A methionine stands near the centre of this site, on a helix of the target, with acidic side chains around it. A binder here has to satisfy a greasy surface and a negatively charged one at once. The target is a bacterial HMA domain, a small fold best known for handling metal ions.

Target, HMA domain-containing protein: MDIPTLRVRGMHCAACVALITMELDDAGLLAEVSSVALAGNNEGILTLKSDDAAARDRVQAVINALDGYTVHT

The binder is a nanobody, numbered sequentially along the chain shown.

Starting nanobody: QVQLVETGGGSVQAGDSLTLSCAASERISSMKYLGWYRQVPGKEREPVAALYTRSGITNYADSVEGRFTISRDNAKNTMYLRMSSLKPEDTAVYYCAAARRPSPHEIKWYWGQGTQVTVSS

Backbone model:
């Protein structure tokens, strides 16, 4: 129940999932990520492997730097 | 322009194995992403397998986990999808995909034309 997740606005298709995941891999952060999935309604859910706040902040920063995607809380 | 060409599709029986190949016209070692998708008529194309090339991490759809394996051979400029324990539900047109980042602000996606896989019970 306390699995850390990020909600990502802008994710609407399988290519969006691959793009987000590839950007995290390019940044060396993919090992911190358990899953990236579409949640419907132009949103996705990214699940982290741990509740490490530094890892979460780095993942959030990468996603927020991409045109058309926003992590929201 | 990178071209991707799938081969290896065909008709098989449930429980059989089949390996798809995807040959690239340029070096796949420069790609950031390699993947396989499939599509049943009337449905959206769905992801099957992905290989993220910096880390080497692979991801699979739940429905194929443990049965399918994505791999690559950079020397042959070819990626593969090894499919085992095939089920009728795996019947689809399979597409390979790749992505490259030619500049910091640009991502280019490439898709194959597709190859049919048919699994009979």
């Amino acid at each position: 129940m306390d699995i850390p997740t990020l909600r990502v606005r802008g994710m609407h298709c399988a290519a969006c999932v691959a793009l987000i995941t590839m950007e995290l891999d390019d940044a060396g952060l993919l090992a911190e990520v358990s899953s990236v999935a579409l949640a419907g309604n132009n949103e996705g859910i990214l699940t982290l492997k741990s509740d490490d706040a530094a890892a979460r902040d780095r993942v959030q920063a990468v996603i927020n730097a991409l045109d058309g995607y926003t992590v929201h809380t | 322009q990178v071209q991707l060409v799938e081969t290896g599709g065909g008709s098989v029986q449930a429980g059989d194995s089949l390996t798809l190949s995807c040959a690239a016209s340029e070096r796949i070692s420069s790609m950031k992403y390699l993947g396989w998708y499939r599509q049943v008529p009337g449905k959206e194309r769905e992801p099957v397998a992905a290989l993220y090339t910096r880390s080497g991490i692979t991801n699979y759809a739940d429905s194929v986990e443990g049965r399918f394996t994505i791999s690559r051979d950079n020397a042959k400029n070819t990626m593969y999808l090894r499919m085992s324990s095939l089920k009728p539900e795996d019947t689809a047109v399979y597409y390979c995909a790749a992505a490259r980042r030619p500049s910091p602000h640009e991502i280019k996606w490439y898709w194959g034309q597709g190859t049919q896989v048919t699994v009979s019970s």

The methionine is the target's M22. In the starting design, the binder's Y33 (CDR1), Y52 (CDR2) and I107 (CDR3) all pack against it. Around it, the binder's K32 forms a salt bridge with the target's D26, R101 does so with E23 and D26, and S55 hydrogen-bonds to D25. The binder's W109 covers A18 and L19 on the same helix. Structures and binding verdicts alike are computed from predicted models, not measured, so whether any of these nanobodies really binds is unknown. Each mutant is compared with the reference, the best design so far.

## S55H

Replacing S55 in CDR2 with histidine gives a mutant that is expected to be a much weaker binder, so the reference stays. In the reference, S55 hydrogen-bonds to the target's D25 through both its backbone and its side chain. With H55, the model no longer settles on a trustworthy binding pose. Histidine is much larger than serine, and that bulk is probably unwelcome at a spot so close to D25.

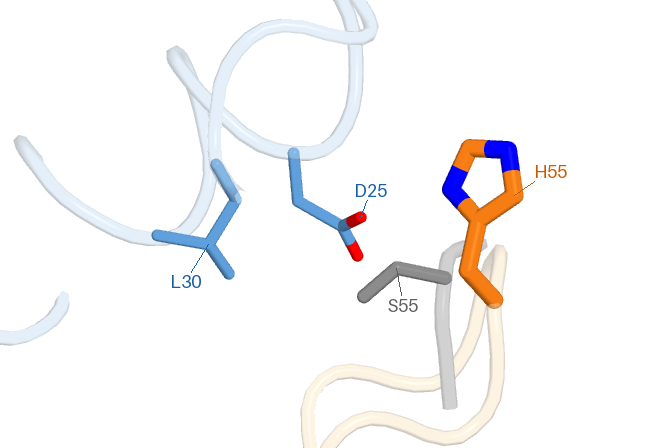
Close-up of S55H, with the old side chain in gray, the new one in orange and the target's D25 and L30 in blue. In every panel, a dashed line is a polar contact in that particular model; some don't hold up in repeat predictions, and the text doesn't count them.

## Y52F

This CDR2 mutation removes only the hydroxyl of Y52, and the mutant is expected to be a weaker binder; the reference is kept. Y52 packs against the target's T21, M22, D25 and L30, whereas F52 has no reliable pose to read. The aromatic ring is still there, so the hydroxyl seems to matter. The contacts don't show why, since Y52 makes no hydrogen bond to the target in the model.

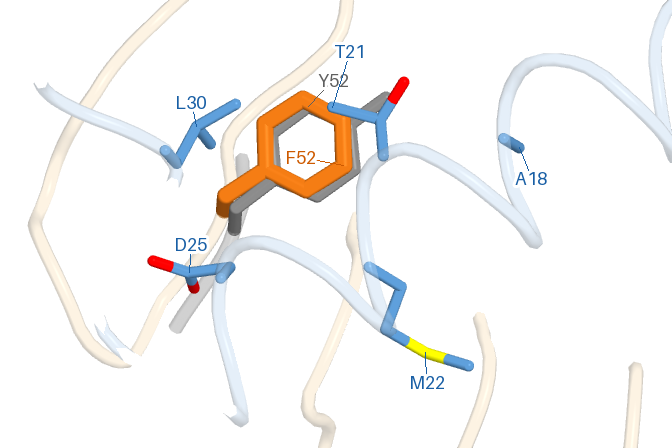
Close-up of Y52F with the target's A18, T21, M22, D25 and L30.

## Y52A

Cutting the same tyrosine back to alanine also yields a mutant predicted to bind more weakly, and the reference does not change. A52 touches only D25, losing T21, M22 and L30. Neighbours shift: the binder's Y33 now reaches T21, I57 reaches A31 and the Y37 side chain hydrogen-bonds to the backbone of A14, while K32 and R54 no longer pack on D26 and P47 leaves A14. These gains apparently don't make up for the lost ring.

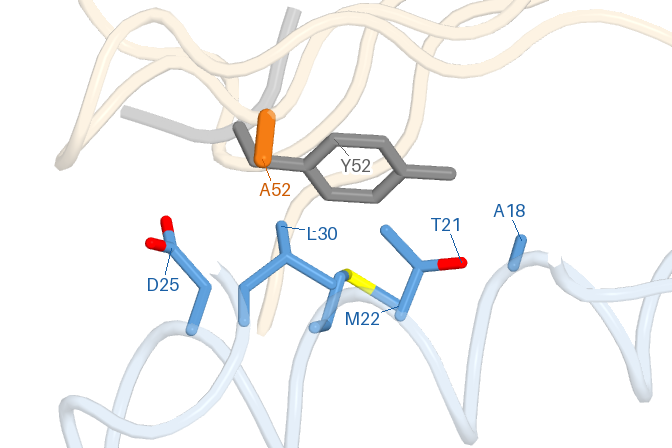
Close-up of Y52A with the target's A18, T21, M22, D25 and L30.

## I57R + K108Y

Here I57 at the CDR2 edge becomes arginine and K108 in CDR3 becomes tyrosine. The mutant is expected to be a stronger binder and becomes the new reference. I57 only packs on the target's L30. R57 keeps that contact, and its side chain adds hydrogen bonds to the backbone of L30, V33 and S34, although it lies near the like-charged K49. Residue 108 has no steady target contact before or after. The new hydrogen bonds may help, but the two mutations arrive together and their shares can't be separated.

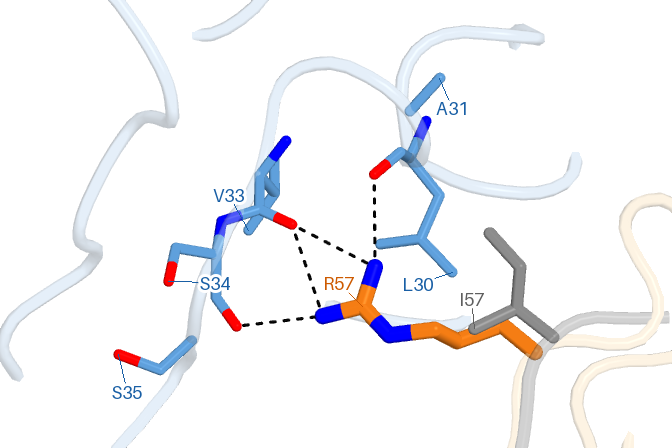
Close-up of I57R with the target's L30, A31, V33, S34 and S35.

## Y52V

With valine in place of Y52, the mutant is predicted to be a much weaker binder than the new reference, which stays. The tyrosine's contacts with T21, M22, D25 and L30 give way to a model with no dependable pose. Valine is greasy but small and has no ring, so it probably can't cover the same stretch of helix.

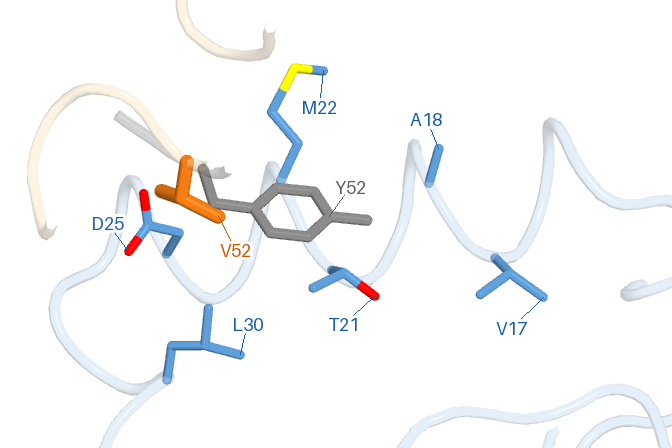
Close-up of Y52V, laid onto the earlier design's pose, with the target's V17, A18, T21, M22, D25 and L30.

## I107M

Swapping I107 in CDR3 for methionine leaves predicted binding about the same, and the reference is retained. I107 packs on the target's L19 and M22; M107 keeps M22 but lets go of L19. Both side chains are hydrophobic and of similar size, which likely explains why so little changes.

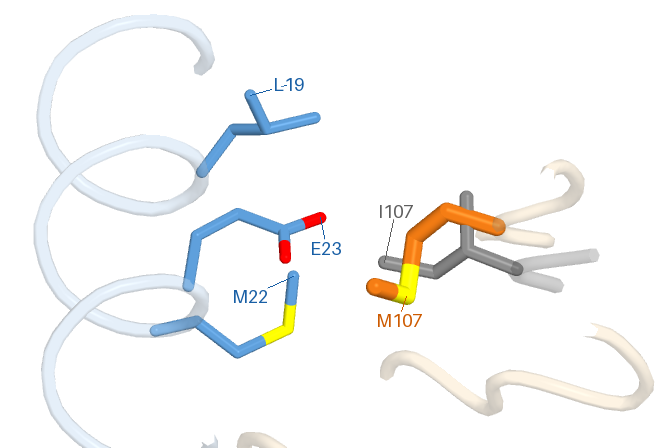
Close-up of I107M with the target's L19, M22 and E23.

## Y52R

Arginine at position 52 makes a mutant that is expected to bind far more weakly, so the reference holds. With D25 and D26 nearby, a positive charge might look attractive, yet the model finds no convincing pose for R52. The packing of Y52 on T21, M22, D25 and L30 is evidently not something charge alone can replace.

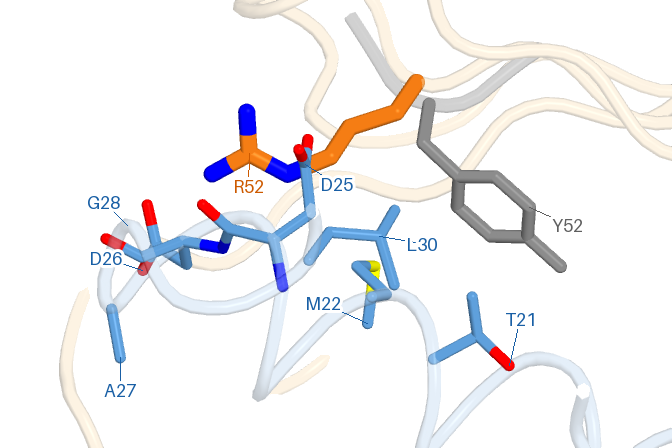
Close-up of Y52R, laid onto the earlier design's pose, with the target's T21, M22, D25, D26, A27, G28 and L30.

## R57T

Turning R57 into threonine gives a mutant with essentially unchanged predicted binding; the reference remains. T57 still packs on the target's L30 but loses the side-chain hydrogen bonds to the backbone of L30, V33 and S34. It also removes the positive charge near K49. Those two effects may cancel, and the arginine's hydrogen bonds look less decisive than they first appear.

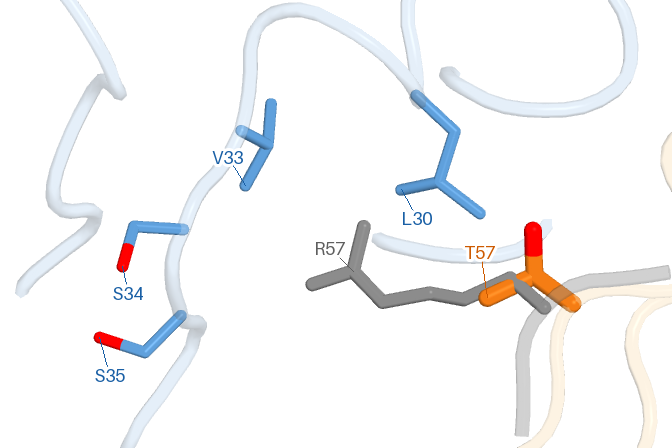
Close-up of R57T with the target's L30, V33, S34 and S35.

## Y52A + I107L

This mutant pairs alanine at position 52 with leucine at 107. It is expected to be a much weaker binder, and the reference stays in place. No credible pose survives for either residue, so the contacts of Y52 with T21, M22, D25 and L30, and of I107 with L19 and M22, can't be traced further. Losing the tyrosine's ring is a likely contributor, given that Y52A alone is also predicted to weaken binding, but the effect of I107L is not isolated.

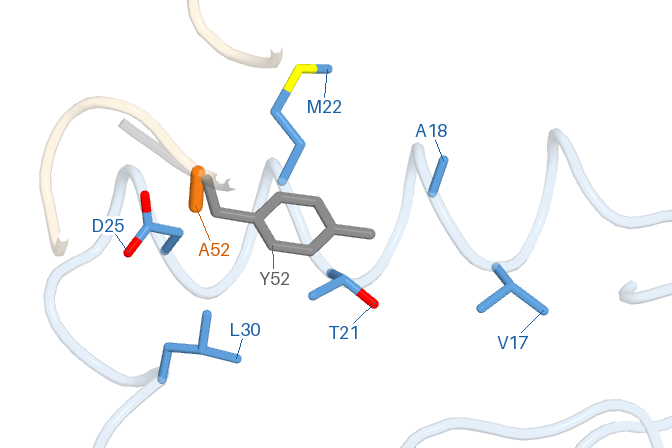
Close-up of Y52A, laid onto the earlier design's pose, with the target's V17, A18, T21, M22, D25 and L30.

## Y52H + S55H

Two histidines enter CDR2 together, and the mutant is predicted to be a far weaker binder; the reference is unchanged. The packing of Y52 and the hydrogen bonds of S55 to D25 both belong to a pose the model can no longer place with confidence. S55H does similar harm on its own, so the bulk at 55 may be enough, and the part played by Y52H stays open.

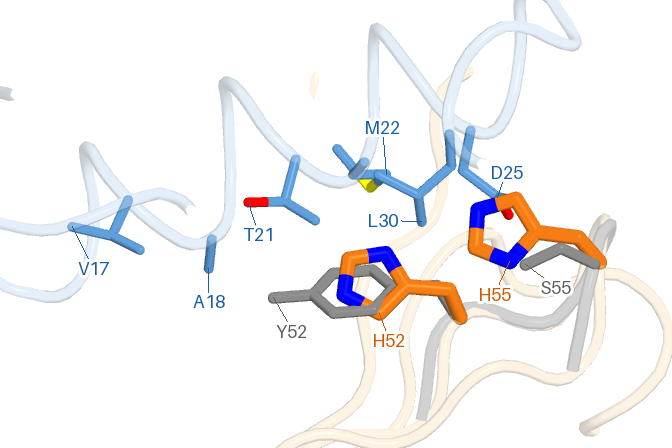
Close-up of Y52H and S55H, laid onto the earlier design's pose, with the target's V17, A18, T21, M22, D25 and L30.

## R101K

In CDR3, R101 becomes lysine, and the mutant is expected to be a stronger binder, so it takes over as the reference. The salt bridges with the target's E23 and D26 persist, and K101 also packs against E23. The positive charge is what both residues share; the slimmer lysine perhaps settles more easily between the two acids, though the contacts alone show only a small difference.

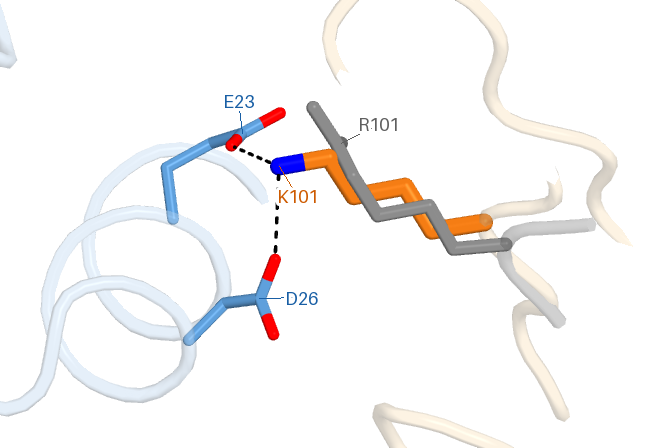
Close-up of R101K with the target's E23 and D26.

## A99I

Exchanging A99 in CDR3 for isoleucine produces a mutant with stronger predicted binding, and it becomes the reference. A99 makes only marginal contact with the target's M22, while I99 packs fully against it. Elsewhere, W109 trades L19 for A15, K101 keeps its salt bridges but no longer packs on E23, and R54 loses a side-chain hydrogen bond to the backbone of D26. The larger greasy side chain against the methionine probably outweighs those losses.

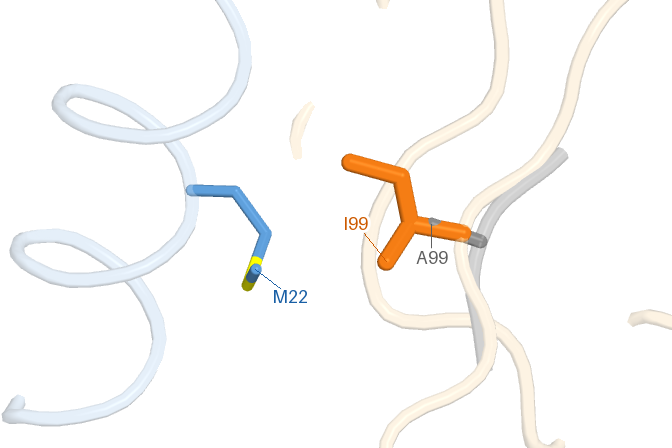
Close-up of A99I with the target's M22.

## Y52W

Tryptophan in place of Y52 is expected to make a much weaker binder, and the reference stands. W52 still packs on T21, M22 and D25, and its side chain gains a hydrogen bond to the backbone of A18, but L30 is lost. That loss seems too small to account for the drop. The greater size of tryptophan may strain the fit, which the contacts don't directly show.

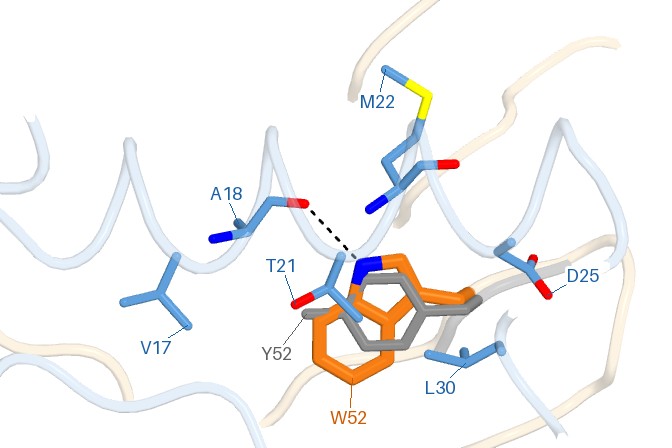
Close-up of Y52W with the target's V17, A18, T21, M22, D25 and L30.

## Y33N

Asparagine replaces Y33 in CDR1, and predicted binding becomes much weaker; the reference is not replaced. Y33 packs on the target's A18 and M22, and N33 keeps only M22. A small polar side chain is a poor substitute for an aromatic ring on this hydrophobic patch.

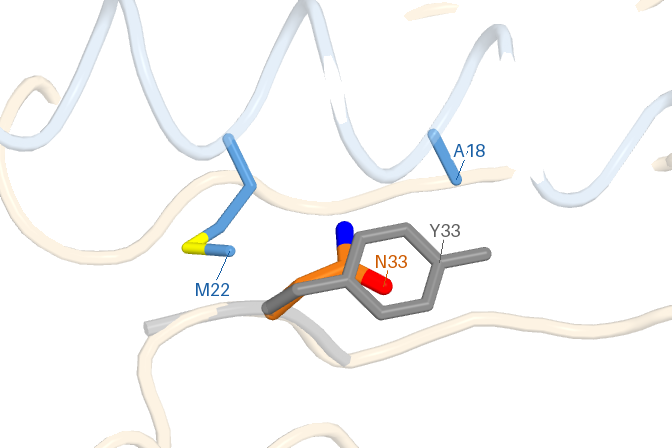
Close-up of Y33N with the target's A18 and M22.

## K32N

Also in CDR1, K32 becomes asparagine, and the mutant is expected to be a weaker binder, leaving the reference as it is. N32 still packs on M22 and hydrogen-bonds to D26, but the salt bridge with that aspartate is gone. An uncharged side chain likely answers the target's acidic patch less well than lysine does.

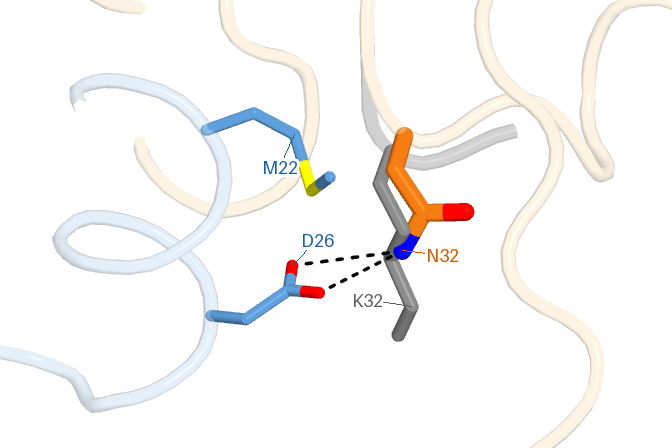
Close-up of K32N with the target's M22 and D26.

## K32I + I107M

Isoleucine at position 32 and methionine at 107 together give a mutant predicted to bind far more weakly, so the reference holds. The model offers no firm pose for either. In the reference, K32 forms its salt bridge with D26 and I107 packs on L19. Because I107M alone changes little in an earlier reference, the lost charge at 32 is the likelier cause, but this pair doesn't prove it.

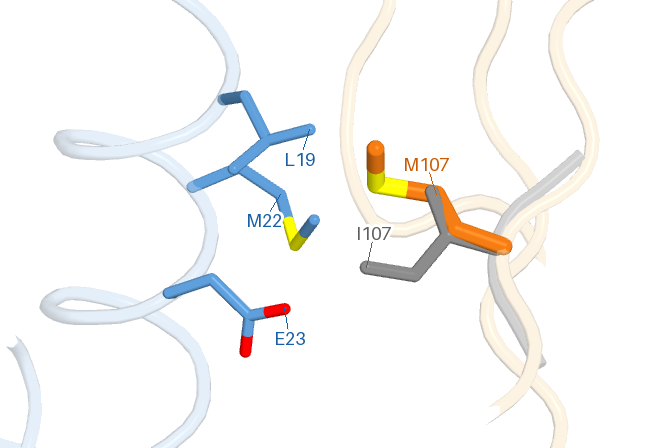
Close-up of I107M, laid onto the earlier design's pose, with the target's L19, M22 and E23.

## Y52N

When Y52 becomes asparagine, the mutant is expected to be a much weaker binder, and the reference is kept. The nanobody sits differently on the target, and N52 hydrogen-bonds to D26 instead of packing on T21, M22, D25 and L30. One polar contact apparently can't stand in for the tyrosine's broad packing.

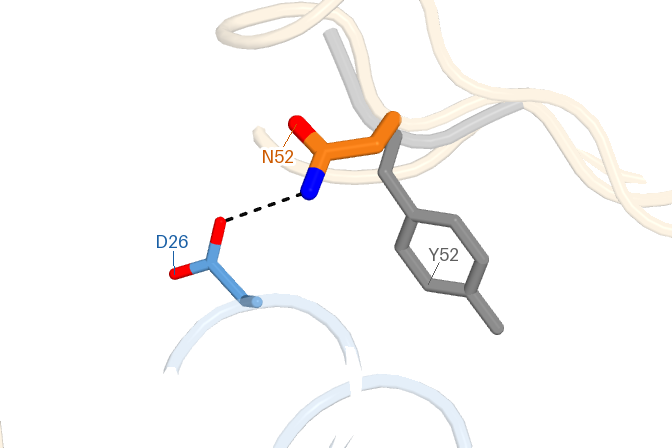
Close-up of Y52N, with the old binder laid onto the new pose, and the target's D26.

## The best design

The A99I mutant remains the best overall. It carries I57R, K108Y, R101K and A99I, and is expected to be a much stronger binder than the starting nanobody.

Final nanobody: QVQLVETGGGSVQAGDSLTLSCAASERISSMKYLGWYRQVPGKEREPVAALYTRSGRTNYADSVEGRFTISRDNAKNTMYLRMSSLKPEDTAVYYCAAIRKPSPHEIYWYWGQGTQVTVSS

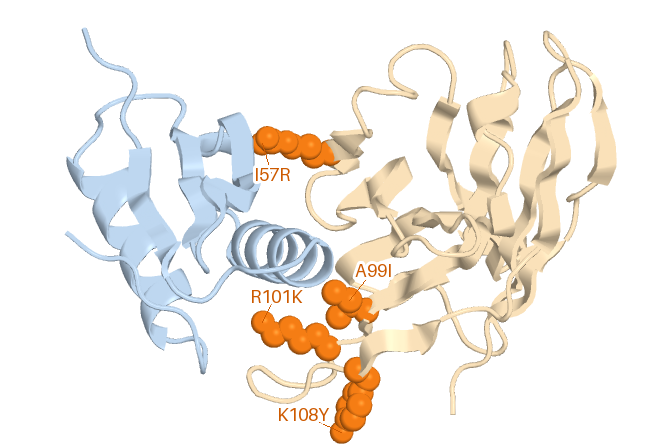
The whole final complex, with the target in pale blue, the binder in pale orange and the side chains that differ from the start as orange spheres.

## What this target wants from a binder

The predictions favor aromatic and greasy side chains over the M22 helix, ringed by positive charge. Position 52 is the most demanding: tyrosine is preferred to every single replacement tried, whether smaller, larger, charged or merely missing the hydroxyl. Y33 should also stay aromatic rather than become asparagine. Position 99 gains from a larger hydrophobic residue against M22, while 107 accepts isoleucine or methionine about equally.

Facing the acids E23 and D26, lysine is favored at both 32 and 101, and at 101 it is preferred even to arginine. Position 55 does best with its small serine beside D25; histidine there is to be avoided. At 57, arginine and threonine look equivalent, and whether the earlier gain comes from I57R or K108Y remains unsettled. The broad caution is against giving up packing on the helix for a lone polar contact, or giving up positive charge beside the acidic patch.